A binder for this site on the lactoylglutathione lyase/methylmalonyl-CoA/ethylmalonyl-CoA epimerase from Clostridiaceae faces a mixed surface. Nonpolar valine, leucine and proline side chains lie among charges of both signs, so it must cover greasy patches without leaving buried polar groups short of partners.

Target sequence: MIHKRLHHIGVIMPSLEEAEAFMKQFGLEVDHKGYVAPYHAHYIFTKMNENESESPLELLIPTEGVLAQYNKGRGGIHHICYEVDDVQAACDEFVSKGYEMLEKEVSQASPTMKINFVRPKYTHGILVEFMEITEPTEDYLK

The binder is a nanobody, and the first template is: EVQLVESGGGLVQAGGSLRLSCVASGIRLEDHLMAWYRQPPGNERDWVATIDGDDPKYADSVKGRFTVSRDNAKNTLYLQMNSLEPEDTATYYCWDDDEMIWGQGTLVTVSS

Predicted complex (target, then binder):
């Protein structure tokens, strides 16, 4: 299966203060932010350049749980995410080749994002996310 | 091949105790960040506790009531659950954060 693009790089930051300092250091701006309850983490997606030729960062700021202990609490690069046309089809193809996905079912990560991950055992120790962007519902767009 | 197999779930009255076990194969538990999660009926899995080396951490909702531990000789992770409440009703899962693999789960039901 051919992916559309590298959508983002997920990076764990130990605190909001450190995430903000990092963004200031590199001139990064908030595109949007939120909270992912299953991960006990706030997230900040950075703005892309005007022609969208670069991928954003997803800065994850965990408050507790396994992500808060990532790299002994120091944080760092956590995952890469490939955008695909159909995340279920990408998962089915990997499973047919004998690889394992992290979750049995595709997850709805946001109103517009369906995701799953490949277990790092099958991707050389790199945590790889597949993500499908869906159109928001009319209620979401309002 | 890494496998995690949970056991010890069951029906218990509020205020009671249970000990869950997670037997691992294909890894040495002591070398990995291990965790317990739980999934209440109709809800998402949620973090309960981790242990990394000799450093346990707990979600606020279970702190003081639950204890995570391991027995390296048996390659087994434990969750001692005391003062159980109906809100603790869930399927409990063992997680190996290094391998990024779940166990199959064990159901705990706490009746009022």
């Amino acid at each position: 299966m051919i992916h559309k693009r590298l959508h983002h790089i997920g990076v764990i930051m130990p605190s909001l203060e450190e995430a903000e300092a990092f963004m200031k250091q590199f001139g990064l701006e908030v595109d949007h932010k939120g909270y992912v309850a299953p991960y006990h983490a706030h997230y900040i997606f950075t703005k892309m350049n005007e022609n969208e030729s670069e991928s954003p960062l997803e800065l994850l700021i965990p408050t507790e749980g396994v992500l808060a202990q990532y790299n002994k609490g120091r944080g760092g690069i956590h995952h890469i995410c490939y955008e695909v046309d159909d995340v279920q089809a990408a998962c089915d193809e990997f499973v047919s080749k004998g690889y394992e996905m992290l979750e049995k079912e595709v997850s709805q990560a946001s109103p517009t994002m369906k995701i799953n991950f490949v277990r790092p055992k099958y991707t050389h120790g790199i945590l790889v996310e597949f993500m499908e962007i869906t159109e928001p519902t009319e209620d979401y767009l309002k | 091949e890494v496998q995690l197999v949970e056991s010890g779930g069951g029906l218990v009255q509020a205020g009671g105790s249970l000990r869950l076990s997670c037997v691992a194969s294909g890894i040495r538990l002591e070398d990995h960040l291990m965790a317990w999660y739980r999934q209440p009926p109709g809800n998402e899995r949620d973090w309960v506790a981790t242990i990394d080396g000799d450093d346990p951490k707990y979600a606020d909702s279970v702190k003081g009531r639950f204890t995570v531990s391991r027995d390296n000789a048996k390659n087994t992770l434990y969750l001692q659950m005391n003062s159980l409440e109906p809100e603790d009703t869930a399927t409990y899962y063992c997680w190996d954060d290094d391998e990024m693999i779940w166990g199959q789960g064990t159901l705990v039901t706490v009746s009022s």

Residues are numbered sequentially along each chain, not by an antibody scheme. Each variant is made from and compared with the template, the best design so far. All structures and outcomes here come from computation, and none has been measured.

## Variant 1: CDR1 and CDR2

Q: Binder Ala35 only grazes target Val66, while binder Asp52 forms a salt bridge with target Lys72. What does Ala35Val/Asp52Ser do?

A: Predicted binding is reduced. Val35 rests against target Val66 and binder Met100 gains target Leu102, but Ser52 has no steady partner. Binder Leu33 and Tyr37 also lose their contacts with target Gln69 and Val66. The missing charge pair or crowding by the valine could be responsible.

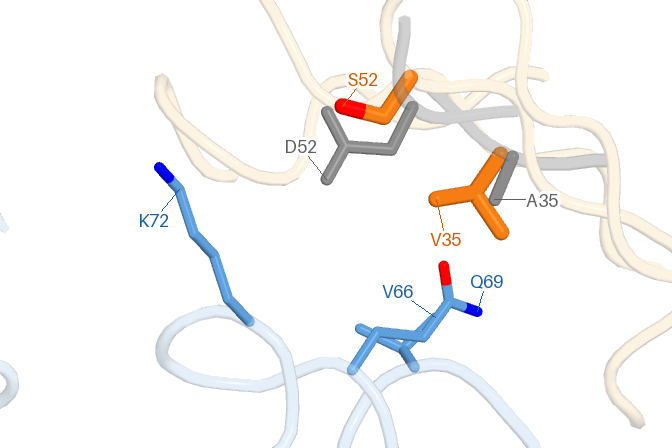
Ala35Val/Asp52Ser, with old side chains in gray, new ones in orange, and target Val66, Gln69 and Lys72 in blue. In every panel, a dashed line is a polar contact in that particular model; some don't hold up in repeat predictions, and the text doesn't count them.

## Variant 2: A charge reversal

Q: Binder Glu99 holds target Arg119 through a salt bridge and a backbone hydrogen bond, and binder Ile101 lies against the same arginine. How does Glu99Arg/Ile101Tyr fare?

A: It is predicted to bind far more weakly, and no reliable binding arrangement emerges. Repulsion between the new arginine and target Arg119 is a plausible cause, though the tyrosine may contribute.

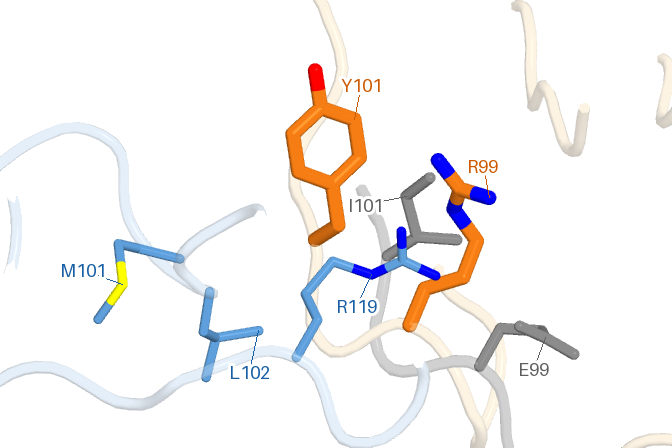
Glu99Arg/Ile101Tyr laid onto the template's pose, beside the target's Met101, Leu102 and Arg119.

## Variant 3: An amide and a ring

Q: Binder Asp52 pairs with target Lys72. Binder Met100 touches target Pro120 and Leu127, and its backbone bonds to Arg119. What follows from Asp52Gln/Met100Tyr?

A: Predicted binding is essentially unchanged, and the template stays. Gln52 gives up the salt bridge and only brushes target Gln69, while Tyr100 keeps the methionine's contacts and adds target Leu102. Wider packing may offset the lost charge pair, or neither change may matter much.

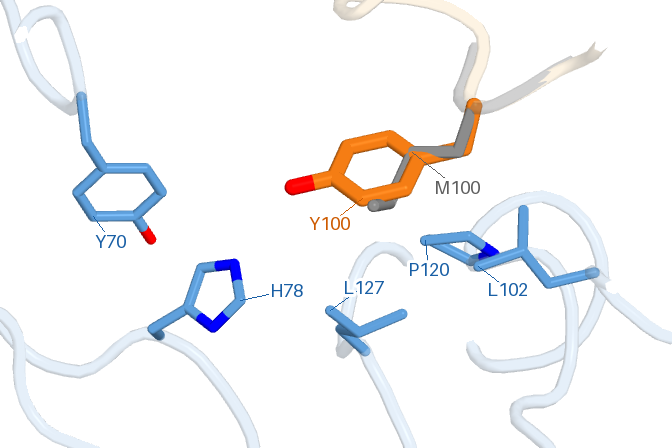
Met100Tyr among target Tyr70, His78, Leu102, Pro120 and Leu127.

## Variant 4: Longer side chains

Q: Binder Ala35 scarcely reaches target Val66, whereas binder Thr50 sits against it and hydrogen-bonds to target Gln69. What is the effect of Ala35Leu/Thr50Gln?

A: The pair is expected to reduce affinity greatly. The complex cannot be modelled with confidence, perhaps because there is too little room for both longer side chains around target Val66.

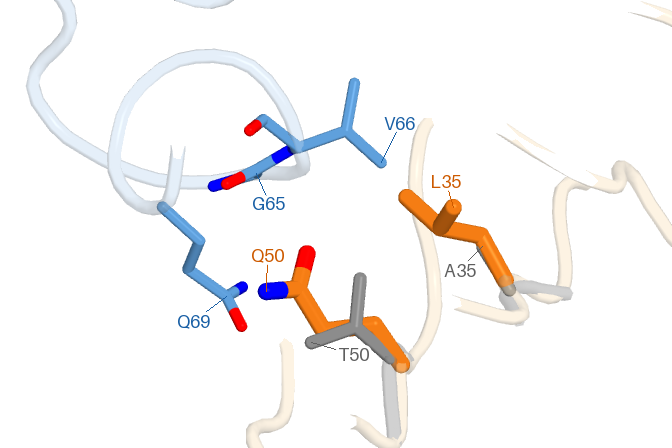
Ala35Leu/Thr50Gln superimposed on the template's pose, near target Gly65, Val66 and Gln69.

## Variant 5: Two acidic positions

Q: Binder Asp52 and Glu99 form salt bridges with target Lys72 and Arg119, respectively. What happens with Asp52Gly/Glu99Asp?

A: The variant underperforms in silico. Both bridges disappear, as does the hydrogen bond from binder Thr50 to target Gln69. Asp99 keeps the backbone bond to target Arg119, but its shorter side chain probably cannot place the charge where it is needed.

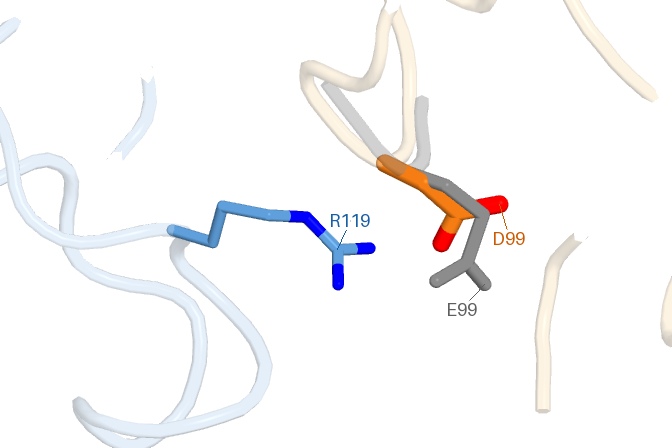
Glu99Asp beside target Arg119.

## Variant 6: Neighbors in CDR3

Q: Binder Met100 covers target Pro120 and Leu127, and binder Ile101 leans on target Arg119. How does Met100Leu/Ile101Tyr compare?

A: It is predicted to bind more weakly. Leu100 trades target Leu127 for Leu102, and Tyr101 stays against Arg119. Elsewhere, binder Arg45 and Glu99 lose their salt bridges to target Glu103 and Arg119, and binder Trp95 leaves target Leu102. The new shapes may shift how the loop sits.

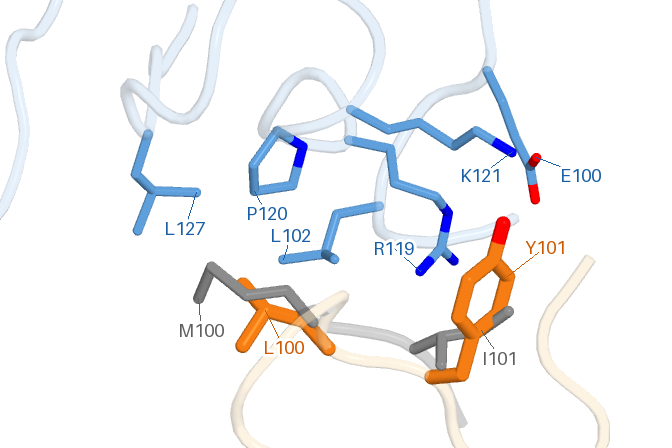
Met100Leu/Ile101Tyr with target Leu102, Arg119, Pro120 and Leu127.

## Variant 7: Removing charges

Q: Binder Lys57 makes only glancing contact with target Gln69, and binder Glu99 pairs with target Arg119. What does Lys57Met/Glu99Gly do?

A: Predicted binding is reduced. Met57 settles against target Gln69, and binder Glu44 reaches target Leu141, but Gly99 retains only the backbone bond. Binder Trp95 moves from target Leu102 to Val66, and binder Trp102 loses its hydrogen bond to target Glu103. A missing charge and a floppier loop may outweigh the added packing.

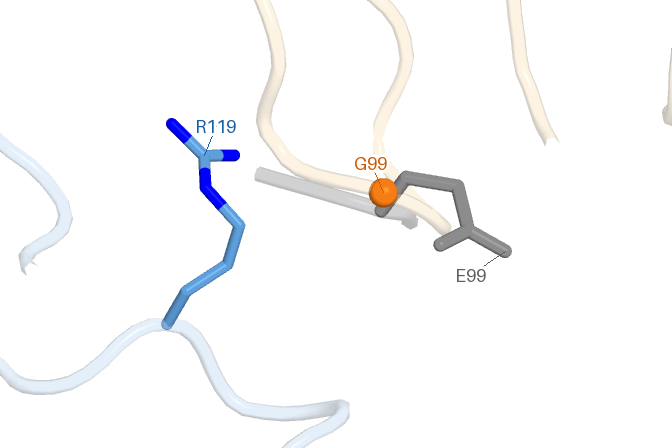
Glu99Gly next to target Arg119.

## Variant 8: An acid and a proline

Q: Binder Lys57 skims target Gln69, and binder Asp97 rests on target Val66. How does Lys57Glu/Asp97Pro fare?

A: It is expected to reduce affinity. Glu57 and Pro97 lie against those same partners. Binder Met100 gains target Leu102 and Phe117 but loses its backbone bond to Arg119. Proline may bend CDR3 out of register, although the altered charges could also matter.

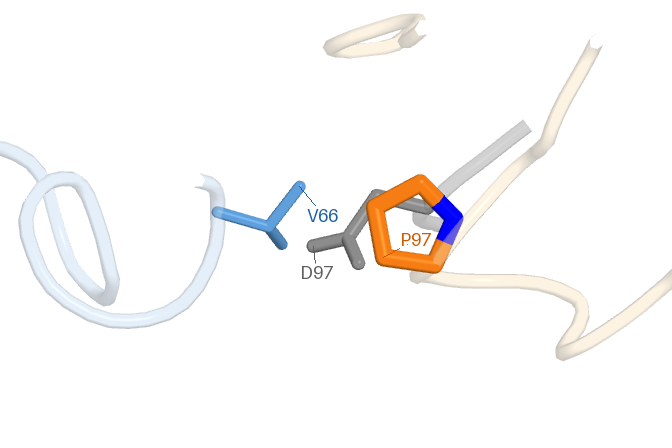
Asp97Pro beside target Val66.

## Variant 9: Positions 99 and 100

Q: The backbones of binder Glu99 and Met100 both bond to target Arg119. The glutamate also pairs with its charge, and the methionine touches target Pro120 and Leu127. What follows from Glu99Pro/Met100Ile?

A: Predicted binding is sharply reduced, with no dependable placement of the nanobody. Proline removes both the charge and the backbone NH, while isoleucine branches close to the backbone, so together they may distort this stretch.

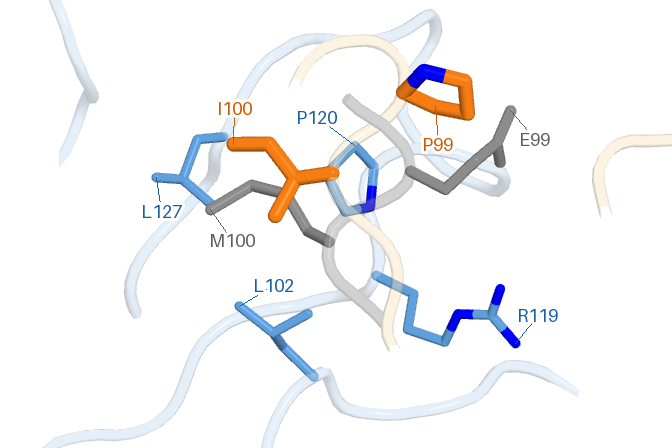
Glu99Pro/Met100Ile with target Leu102, Arg119, Pro120 and Leu127.

## Variant 10: An amine and a ring

Q: Binder Met100 lies on target Pro120 and Leu127, and binder Ile101 on target Arg119. What is the effect of Met100Lys/Ile101Tyr?

A: Predicted binding is improved, and this variant becomes the template. Lys100 spans target Leu102, Pro120 and Leu127 and keeps the backbone bond to Arg119, which Tyr101 also touches. Binder Asp55 gains a backbone hydrogen bond to target Gln69. As in variant 6, the binder loses the salt bridges of Arg45 and Glu99 and the packing of Trp95.

The two variants differ only at position 100, so lysine outperforms leucine in silico here. Its long, unbranched chain probably covers the nonpolar patch while leaving the charged tip within reach of water.

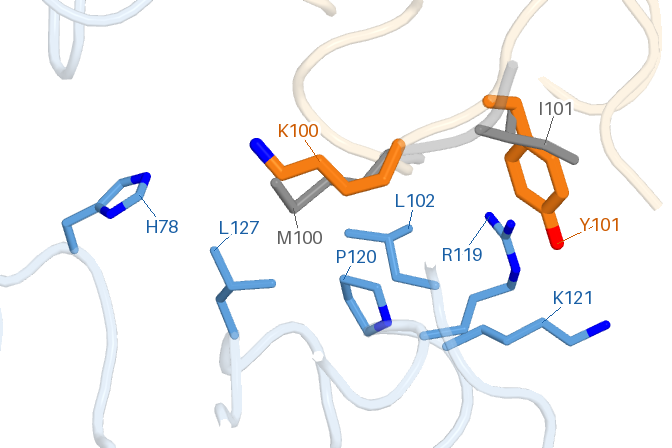
Met100Lys/Ile101Tyr among target His78, Leu102, Arg119, Pro120, Lys121 and Leu127.

## Variant 11: CDR1 and CDR3

Q: In the new template, binder Leu33 covers target Val66 and Gln69, and binder Tyr101 lies along target Arg119. What does Leu33Asp/Tyr101Gly do?

A: It underperforms by a wide margin in silico and yields no trustworthy complex. Placing a charge beside nonpolar target Val66 is probably costly, and glycine leaves no side chain to meet Arg119. Their separate effects are unknown.

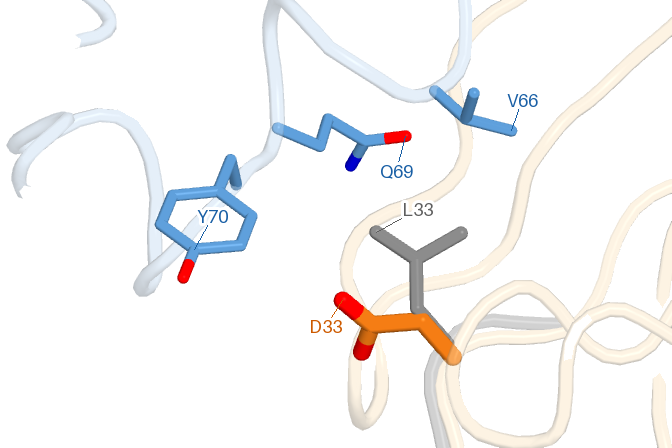
Leu33Asp laid onto the template's pose, near target Val66, Gln69 and Tyr70.

## Variant 12: Positions 57 and 101

Q: Binder Lys57 now rests against target Gln69, and binder Tyr101 against target Arg119. How does Lys57Arg/Tyr101Met compare?

A: It is predicted to bind more tightly, and both substitutions are carried forward. Arg57 and Met101 keep the same partners. Binder Arg45 and Glu99 regain their salt bridges to target Glu103 and Arg119, and binder Trp95 returns to target Leu102. These contacts are absent in both Tyr101 variants with usable models, which suggests that flexible methionine lets the neighbors settle. Arg57 may contribute too.

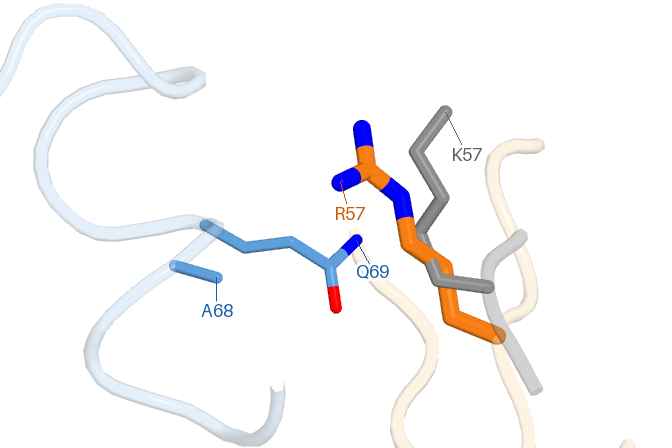
Lys57Arg beside target Ala68 and Gln69.

## Variant 13: Polar residues in CDR2

Q: Binder Thr50 touches target Val66 and hydrogen-bonds to Gln69, with which binder Asp55 makes a backbone bond. What happens with Thr50Ser/Asp55Asn?

A: Predicted binding is about the same, so the template is kept. The bonds to target Gln69 survive, though Ser50 no longer reaches Val66. The threonine's methyl group and the aspartate's charge appear dispensable, at least when removed together.

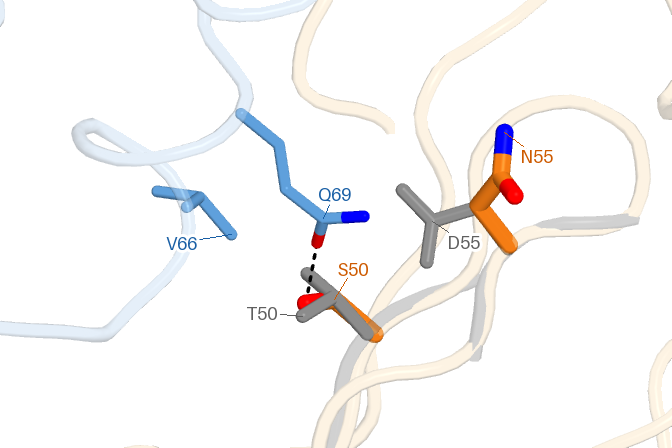
Thr50Ser/Asp55Asn with target Val66 and Gln69.

## Variant 14: Similar sizes in CDR3

Q: Binder Asp97 sits against target Val66, and binder Met101 against target Arg119. How does Asp97Asn/Met101Ile fare?

A: The pair is expected to reduce affinity and is not kept. Both new residues touch the same partners as before, so the contacts do not explain the result.

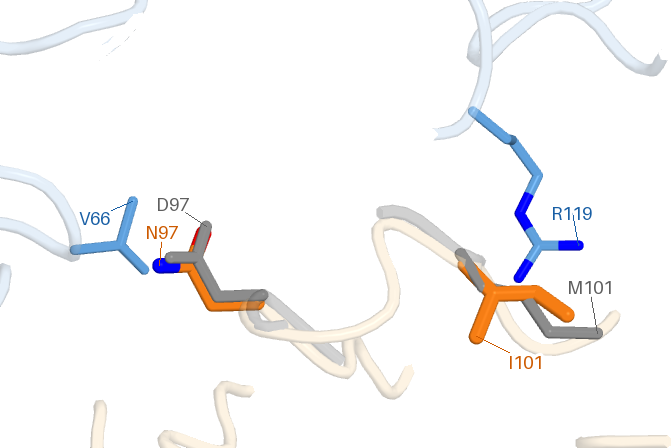
Asp97Asn/Met101Ile near target Val66 and Arg119.

## Variant 15: One ring out, another in

Q: Binder Trp95 and Lys100 both touch target Leu102. The lysine also covers target Pro120 and Leu127 and makes a backbone bond to Arg119. What follows from Trp95Ser/Lys100Phe?

A: The variant is predicted to bind far more weakly, and its position on the target is uncertain. A ring at position 100 is tolerated in variant 3, so the gap left by tryptophan is the likelier cause, though neither substitution is tested alone.

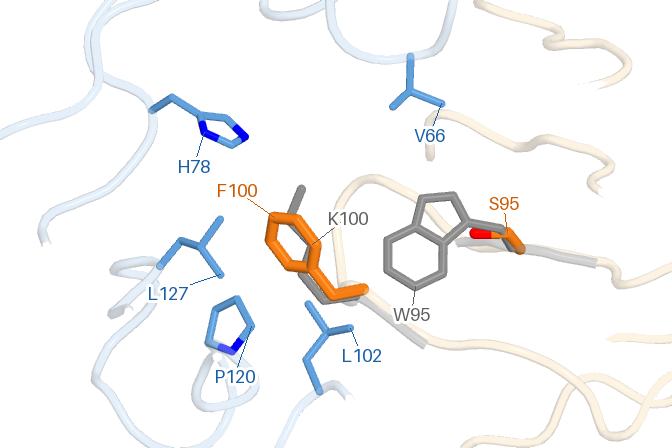
Trp95Ser/Lys100Phe superimposed on the template's pose, with target Val66, His78, Leu102, Pro120 and Leu127.

## What the predictions favor

The best design is variant 12, which differs from the start by Lys57Arg/Met100Lys/Ile101Met. It is predicted to bind far more tightly than the starting nanobody, and its interface is modelled with confidence.

Final sequence: EVQLVESGGGLVQAGGSLRLSCVASGIRLEDHLMAWYRQPPGNERDWVATIDGDDPRYADSVKGRFTVSRDNAKNTLYLQMNSLEPEDTATYYCWDDDEKMWGQGTLVTVSS

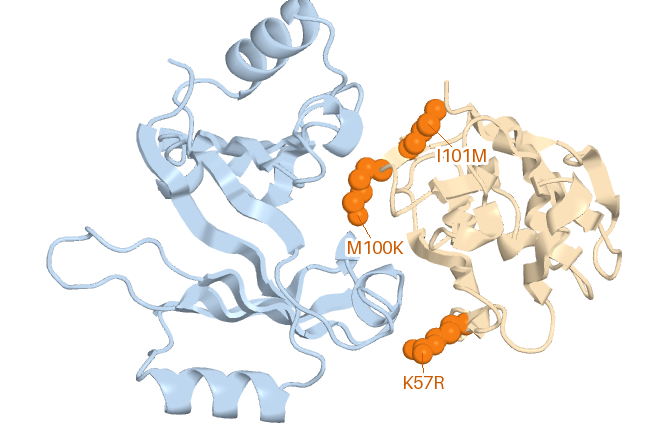
The whole final complex, with the target in pale blue, the binder in pale orange, and the side chains of Lys57Arg/Met100Lys/Ile101Met as orange spheres.

In CDR3, the predictions favor a long, unbranched residue such as lysine at 100 across target Leu102, Pro120 and Leu127, with bulky Trp95 nearby. Around target Arg119 they favor glutamate at 99, flexible methionine at 101, and intact backbone bonds from 99 and 100. Every variant replacing binder Glu99 or Asp97 underperforms in silico, though always alongside another substitution, and variant 10 improves even without the Glu99 salt bridge.

At target Val66 and Gln69, the favored binder has nonpolar Leu33, small Ala35, a short hydroxyl side chain at 50 and a long basic one at 57. Its Asp52 pairs with target Lys72 but may be replaceable. Framework Arg45, Asp46, Trp47 and Trp102 also carry contacts, although no variant tests them.

The models argue against added bulk at 35 and 50, an acid at 33, a positive charge at 99, a small residue at 95, and proline or glycine in the contacting stretch of CDR3. Each of these cautions is inferred from paired substitutions.